The target is the Tat (twin-arginine translocation) pathway signal sequence protein from Haladaptatus.

Target sequence: MLSRRDVLTTISACAAGGALAGCSALAAVGGYVEKKQITGTRRQNGGLRDETVVSVELSELADDPVVSVAERWVQRFPDPKRLRISETFDDRLRDEYESLGYVVGVCSPDWSSGSDSVGCYTAPTGRDDFNRAQVGDRVRASYSNSKIRIRSNEGTWDASSRKKRT

Starting minibinder sequence: NKPIKDEKIKKKVLEKALKIIKAIVKEYESEGKEVELEPLDTMLEDDEPGYYFFYFKLIIGDDVYVQSQRVKV

The predicted pose of the binder on its target:
């Protein structure tokens, strides 16, 4: 069944063809980052295996995000509440994994359907976009071609430091 | 981060963290995964007063994760 967003896309200027790239840029919505993950595929036991390097996710069960880090990477994430991946660390990860994925989850009222107050997408993004926001931040984001772009950070500070709260 | 010195605070941190950890384990089990939980001895003060970290290990098949859980007491 088509989502409310899918119906709007079909009716809007994006359905008019020639403006699809412009419609993708214009389809940015306000939302919040629900989750950030780094996943890697490595060869193990004669086959390819997916591994979560790090995961940070909002939970209804806790005031702060839930954080997990693969044991082999624990020392590389001294503050997992602030996930920023340098080019050098990205290179190190790519030495270990045959493929690497930066994944973000974003929720927005503009993506909601039916009676839900928000709709969410979890999809690949680039390292720069991954670094632009942390879990819990308000952002402007777009979803197209099964990928998310984080266009801007609209509310950046978390509760980890008193200075950052002012 | 500094080790927690107050035993009452340690107890509260453990209680709050275990509630969250058990819910996380239930989520993994609902996905058909078998999970071993190993609490670590590490409980640390955060820089922000009233906030603390608890660390535990989750073993899921061949994967081993360290989870840190920040709680307010």
């Amino acid at each position: 069944m088509l989502s409310r967003r899918d119906v709007l896309t079909t009716i809007s200027a994006c359905a008019a063809g020639g403006a699809l790239a412009g419609c993708s840029a214009l389809a940015a919505v306000g939302g919040y980052v629900e989750k950030k993950q780094i996943t890697g595929t490595r060869r193990q036991n004669g086959g390819l295996r997916d591994e979560t390097v790090v995961s940070v996710e909002l939970s209804e069960l806790a005031d702060d995000p839930v954080v997990s880090v693969a044991e082999r990477w624990v020392q590389r994430f001294p503050d997992p509440k602030r996930l920023r991946i340098s080019e050098t660390f990205d290179d190190r990860l790519r030495d270990e994994y045959e493929s690497l994925g930066y994944v973000v989850g974003v929720c927005s009222p503009d993506w909601s359907s039916g009676s839900d107050s928000v709709g969410c997408y979890t999809a690949p993004t680039g390292r720069d976009d991954f670094n632009r926001a942390q879990v819990g931040d308000r952002v402007r984001a777009s979803y197209s071609n099964s990928k998310i772009r984080i266009r801007s950070n609209e509310g950046t500070w978390d509760a980890s430091s008193r200075k950052k709260r002012t | 981060n500094k080790p927690i010195k107050d035993e009452k605070i340690k107890k509260k941190v453990l209680e709050k963290a275990l509630k969250i950890i058990k819910a996380i384990v239930k989520e993994y089990e609902s996905e058909g995964k078998e999970v071993e939980l190993e609490p670590l001895d590490t409980m640390l003060e955060d820089d922000e007063p009233g906030y603390y970290f608890f660390y535990f290990k989750l073993i899921i098949g061949d994967d081993v994760y360290v989870q840190s859980q920040r709680v307010k007491v």

All structures and effects on binding described here are computed, and none has been measured.

## Variant 1: R70F

Binder Arg70, on strand 4, lies against target Asp64 and forms a salt bridge with it, while also sitting near the like charge of target Lys81. Changing it to phenylalanine is predicted to be deleterious. No reliable bound arrangement emerges, so the lost charge pair is only a plausible explanation. The starting design remains the parent sequence.

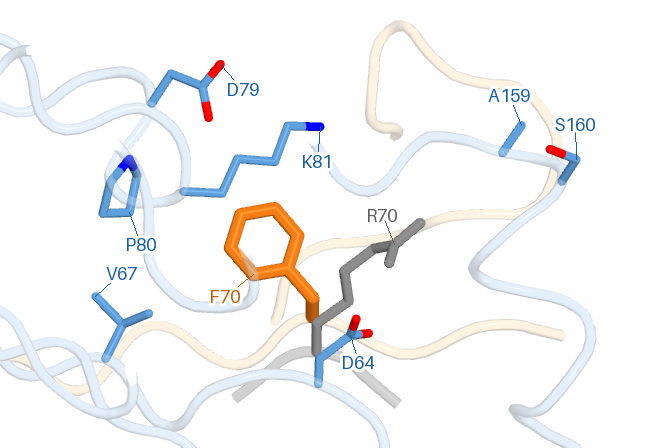
R70F, with the old side chain in gray, the new one in orange and target residues, including Asp64 and Lys81, in blue. Each close-up shows one of several predicted models, with close polar atoms joined by dashes; some don't hold up in repeat predictions, and the text doesn't count them.

## Variant 2: Q67Y

Binder Gln67, also on strand 4, only grazes target Val66, Val67 and Ser68. With tyrosine here the variant ranks better, and Q67Y joins the parent sequence.

The ring rests against target Val66 and Ser68, probably covering surface that glutamine leaves open. Binder Gln69 also gains contact with target Val66 and a hydrogen bond to the backbone of target Asp64, while binder Ile24 and Tyr65 lose their packing against target Val66 and Val69, respectively.

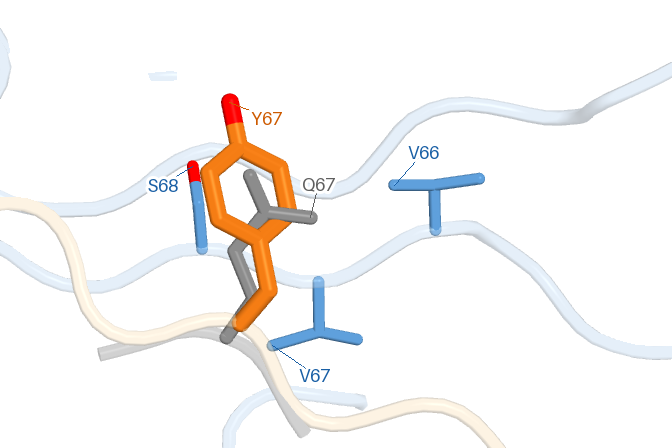
Q67Y beside target Val66, Val67 and Ser68.

## Variant 3: V64L

On strand 4, binder Val64 touches target Glu71, and their backbones share a hydrogen bond. The leucine variant scores below the parent sequence and is dropped. Both interactions persist, and binder Gln69 adds a hydrogen bond to the backbone of target Pro65, so the contacts do not explain the result. Valine's greater preference for strands may contribute.

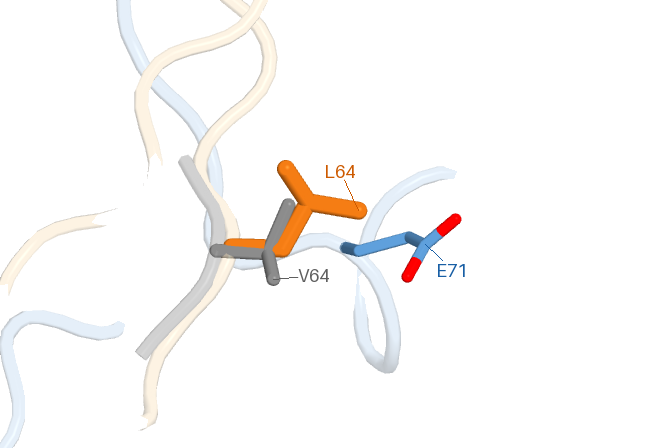
V64L next to target Glu71.

## Variant 4: I20Y

Ile20, in the binder's helix 1, makes only glancing contact with target Leu61 and Ala62. Tyrosine in its place is predicted to be highly damaging, so isoleucine stays. The ring does pack against target Ala62 and Val66, but it may be too bulky or too polar for the space beside the helix. Added contact need not mean a better fit.

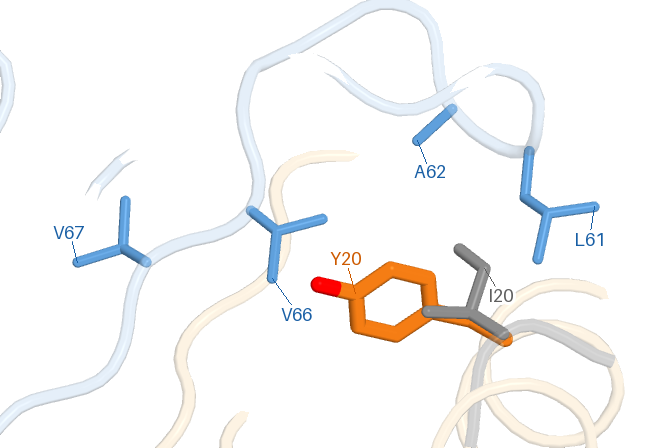
I20Y with target Leu61, Ala62, Val66 and Val67.

## Variant 5: A23L

One helical turn along, binder Ala23 just brushes target Leu61. Enlarging it to leucine is predicted to destabilize the complex, and the change is not kept. The new side chain makes fuller contact with target Leu61, which leaves the decline without a clear cause. Perhaps a small residue lets the helix sit more comfortably.

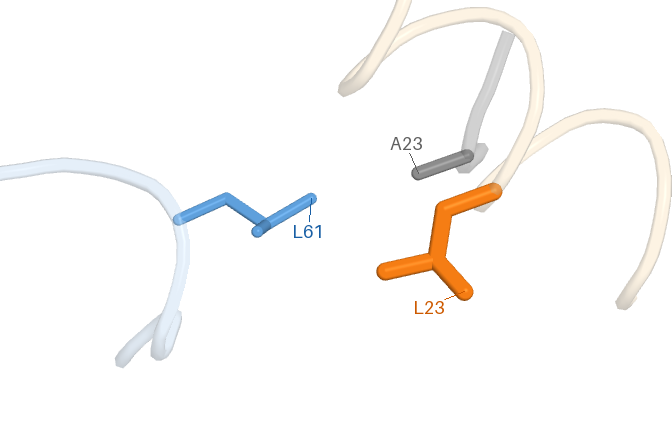
A23L near target Leu61.

## Variant 6: V66L

Binder Val66, on strand 4, pairs its backbone with that of target Val69 and nestles against target Glu71 and Val74. A leucine here ranks worse, leaving the parent sequence as it is. The backbone hydrogen bond and the contact with target Val74 survive, but packing against Glu71 is lost. Valine branches close to the backbone, a shape that probably suits both the strand and this patch.

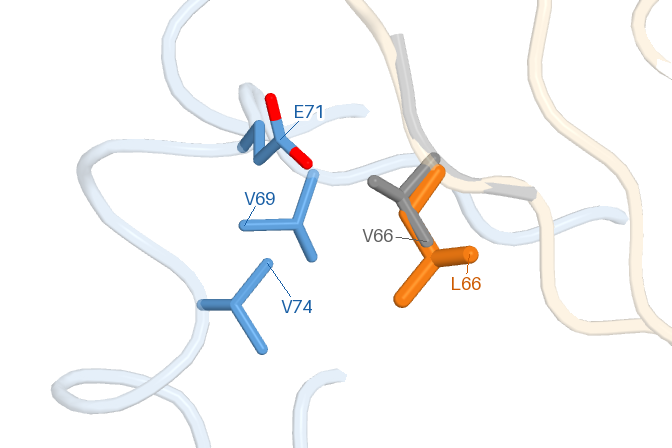
V66L among target Val69, Glu71 and Val74.

## Variant 7: I20E

This change puts glutamate in place of binder Ile20, at the fringe of target Leu61 and Ala62. It scores far below the parent sequence and is discarded. The variant cannot be placed on the target with confidence. Taken with I20Y, the result suggests that the position needs a moderately sized nonpolar residue, possibly to support the binder's own fold.

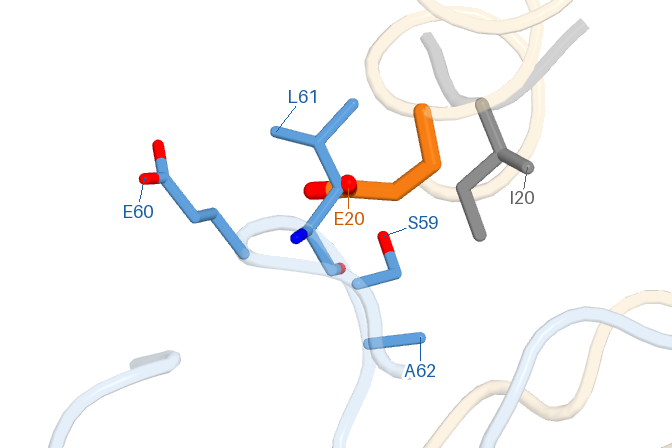
I20E overlaid on the parent sequence's pose, near target Ser59, Glu60, Leu61 and Ala62.

## Variant 8: K57L

From strand 3, binder Lys57 forms a salt bridge with target Glu71. Replacing it with leucine is predicted to be strongly deleterious, and lysine is retained. Shorter and uncharged, leucine finds no lasting contact with the target, so the missing salt bridge is the likely cost.

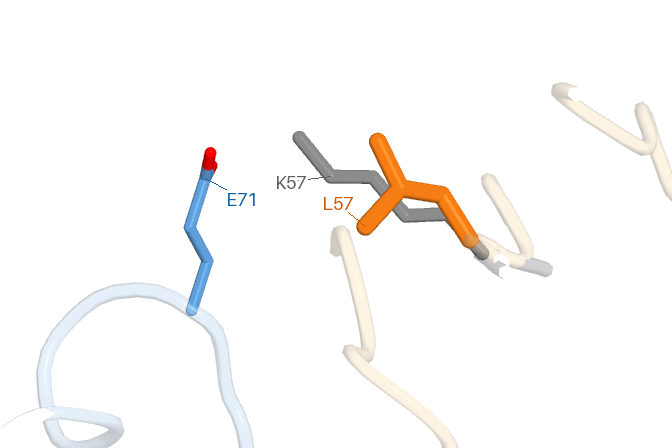
K57L and target Glu71.

## Variant 9: S68I

Binder Ser68, on strand 4, meets target Val67 through a hydrogen bond between their backbones. The change to isoleucine is predicted to stabilize the complex greatly and is carried forward, making the parent sequence Q67Y+S68I.

Isoleucine keeps that bond and adds packing against target Val67 and Pro80. The binder also shifts: its Phe53 reaches target Pro80 and Lys81, its Asp46 forms a salt bridge with that lysine, and its Asp63 is no longer near the like charge of target Glu51. Binder Gln69 gives up its contacts with target Asp64 and Val66. The benefit probably comes from a strand-favoring hydrophobic residue covering a nonpolar patch, helped by the contacts that follow the shift.

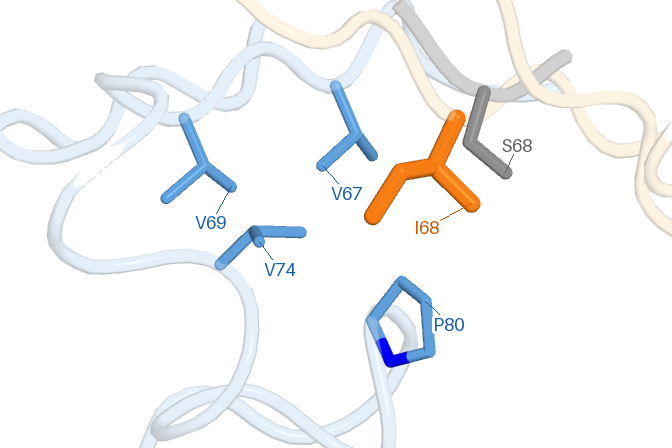
S68I with target Val67, Val69, Val74 and Pro80.

## Variant 10: D62E

Asp62, in a binder loop, hardly reaches target Arg49. Lengthening it to glutamate is predicted to be neutral, and the parent sequence keeps aspartate. The longer side chain does form a salt bridge with target Arg49. The cost of shedding water and ordering a flexible side chain may cancel that gain, especially as binder Asp63 already pairs with the same arginine.

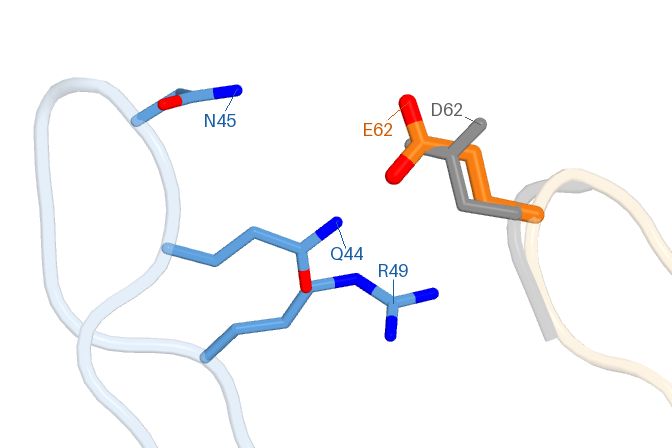
D62E near target Gln44, Asn45 and Arg49.

## Variant 11: Y67R

Binder Tyr67 lies across target Val66 and Ser68. With arginine instead, the design ranks far worse, so tyrosine stays.

Arginine still touches target Val66 and now hydrogen-bonds to Ser68 instead of packing against it. Binder Ile24 and Glu27 gain contact with target Leu61, but binder Phe53 loses target Lys81, and binder Asp46 comes near the like charge of target Asp79. A flexible, charged chain seems a poor substitute for a broad ring on this uncharged surface.

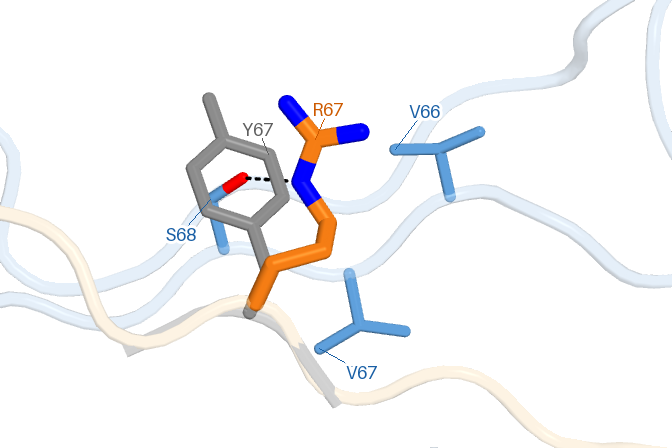
Y67R alongside target Val66, Val67 and Ser68.

## Variant 12: Y65F

Binder Tyr65, on strand 4, contacts target Thr52 and Ala70. Removing its hydroxyl to give phenylalanine is predicted to be tolerated, but brings no gain and is not adopted. The ring keeps target Ala70 and loses Thr52, while binder Glu27 picks up target Leu61. The hydroxyl appears to contribute little.

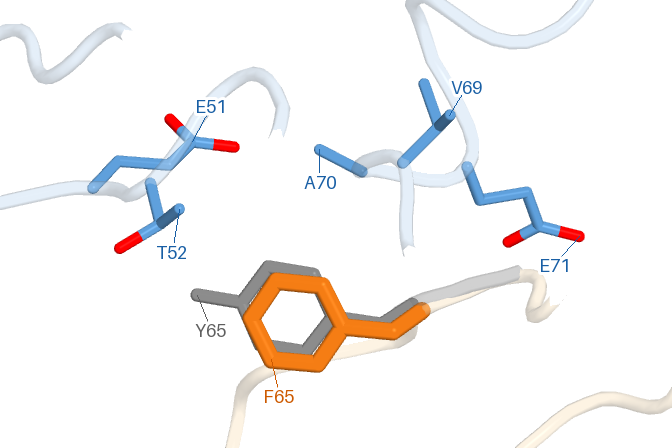
Y65F with nearby target residues, including Thr52, Val69 and Ala70.

## Variant 13: V66Q

Glutamine replaces binder Val66, which sits against target Glu71 and Val74 and bonds to the backbone of Val69. The change is predicted to destabilize the complex severely and is set aside.

Of those contacts, only the one with target Glu71 disappears. Farther away, binder Ile20 and Ala23 lose target Ala62 and Leu61, and the salt bridge from binder Asp46 to target Lys81 breaks, although binder Gln69 regains target Asp64 and Val66. A longer, polar side chain probably fits badly enough to unsettle the wider interface.

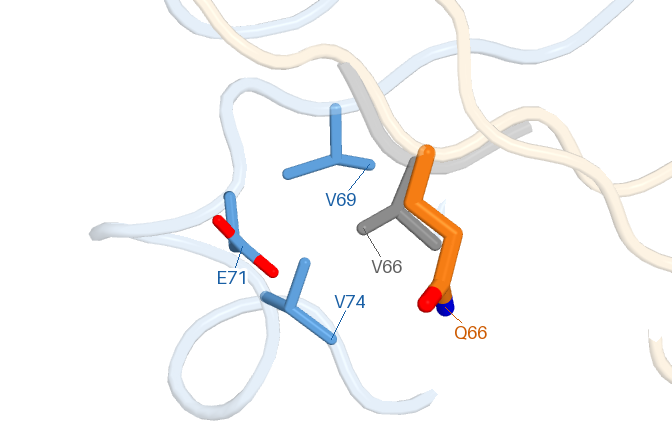
V66Q beside target Val69, Glu71 and Val74.

## Variant 14: V66A

The same binder valine, packed against target Glu71 and Val74, is now trimmed to alanine. This variant scores far below the parent sequence, and valine remains. The backbone bond to target Val69 holds, but both packing contacts vanish, and binder Phe53 loses target Lys81. With larger, polar and smaller replacements all ranking worse, the site appears to select for valine's particular shape.

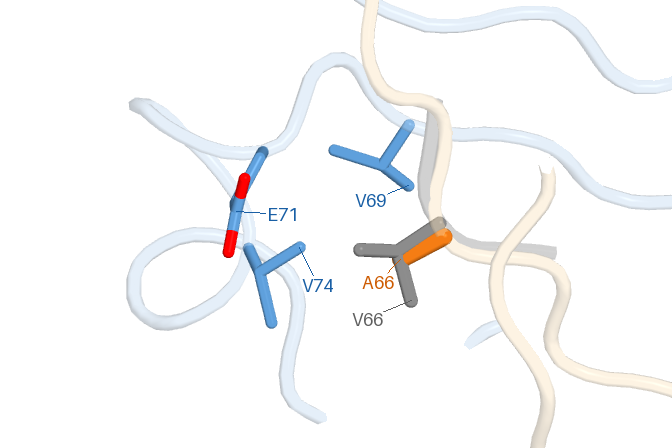
V66A with target Val69, Glu71 and Val74.

## Variant 15: F54G

Binder Phe54, on strand 3, has no persistent contact with the target. Changing it to glycine is predicted to be beneficial, and the parent sequence becomes F54G+Q67Y+S68I.

Glycine makes no steady contact either, so the effect looks indirect. Binder Asp47 gains a salt bridge with target Arg82, and binder Gln69 hydrogen-bonds to the backbone of target Asp64. Among like charges, binder Arg70 is relieved of its close approach to target Lys81, while binder Asp46 nears target Asp79. Removing the ring may let the sheet and nearby loop settle differently, though glycine in a strand can also cost folding stability.

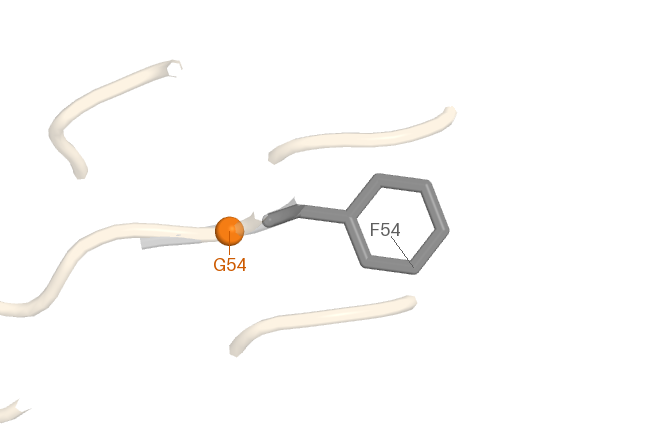
F54G, with no target residue close enough to be drawn.

## Variant 16: K57Y

Tyrosine replaces binder Lys57, the salt-bridge partner of target Glu71. The change is predicted to be very damaging and is not kept. Tyrosine packs against target Glu71 and hydrogen-bonds to it, but binder Asp47 loses its bridge to target Arg82, and binder Asp46 its packing against target Lys81. Together with K57L, this suggests that positive charge matters more here than contact alone.

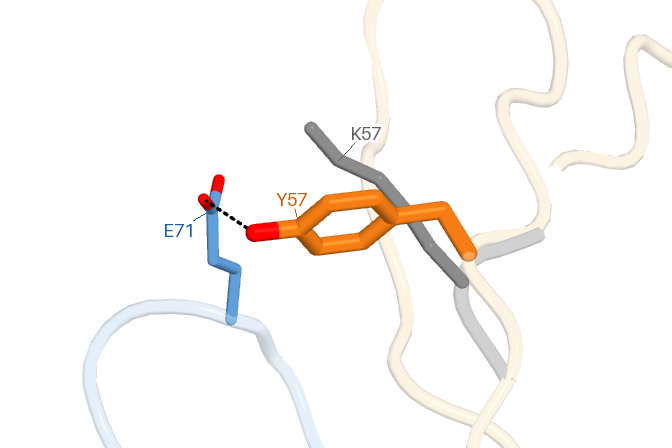
K57Y next to target Glu71.

## Variant 17: F53Y

On strand 3, binder Phe53 rests against target Pro80. The tyrosine variant ranks about level with the parent sequence, which stays unchanged. Its ring makes the same contact, so the aromatic face probably does the work and the hydroxyl adds little.

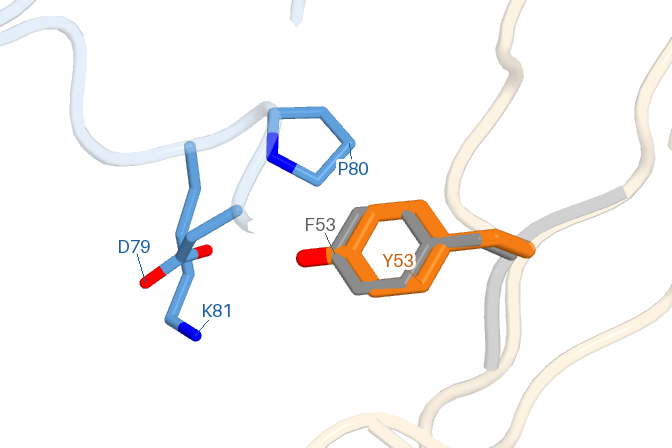
F53Y near target Asp79, Pro80 and Lys81.

## The resulting design

The best design is F54G+Q67Y+S68I. It ranks far better than the starting sequence, and its interface is predicted with confidence.

Final sequence: NKPIKDEKIKKKVLEKALKIIKAIVKEYESEGKEVELEPLDTMLEDDEPGYYFGYFKLIIGDDVYVYIQRVKV

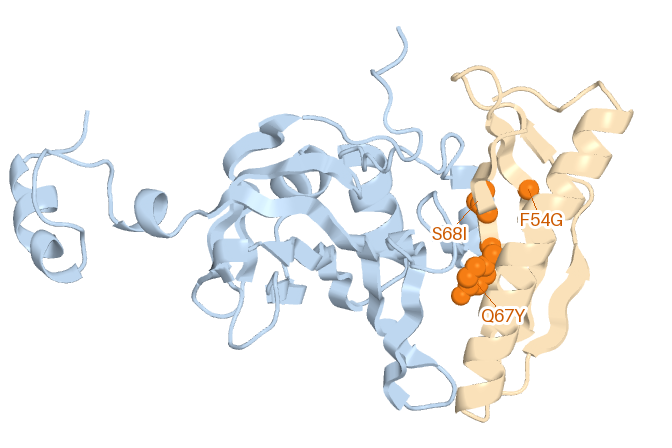
The whole final complex, with the target in pale blue, the binder in pale orange and the side chains that differ from the start as orange spheres.

## What this target wants from a binder

The predictions favor a binder strand that pairs with the target's backbone, with binder positions 64, 66 and 68 bonded to target Glu71, Val69 and Val67. These positions do best with nonpolar side chains branched near the backbone: valine at 64 and 66, and isoleucine at 68, which also reaches target Pro80. Aromatic rings suit the positions between them, with tyrosine at 67 and either tyrosine or phenylalanine at 65. Either ring also serves at binder position 53.

Around this strand, the predictions favor complementary charges, above all binder Lys57 opposite target Glu71 and, less certainly, binder Arg70 opposite target Asp64. Binder Asp46, Asp47 and Asp63 pair with target Lys81, Arg82 and Arg49 in the model, though no variant tests them directly. Glycine is favored over phenylalanine at binder position 54, apparently through an indirect effect.

The changes to avoid, as computed, are those that remove the binder's positive charge at 57 or 70, swap the valines at 64 or 66 for other shapes, trade the ring at 67 for arginine, enlarge Ala23, or put a bulky or charged residue in place of Ile20.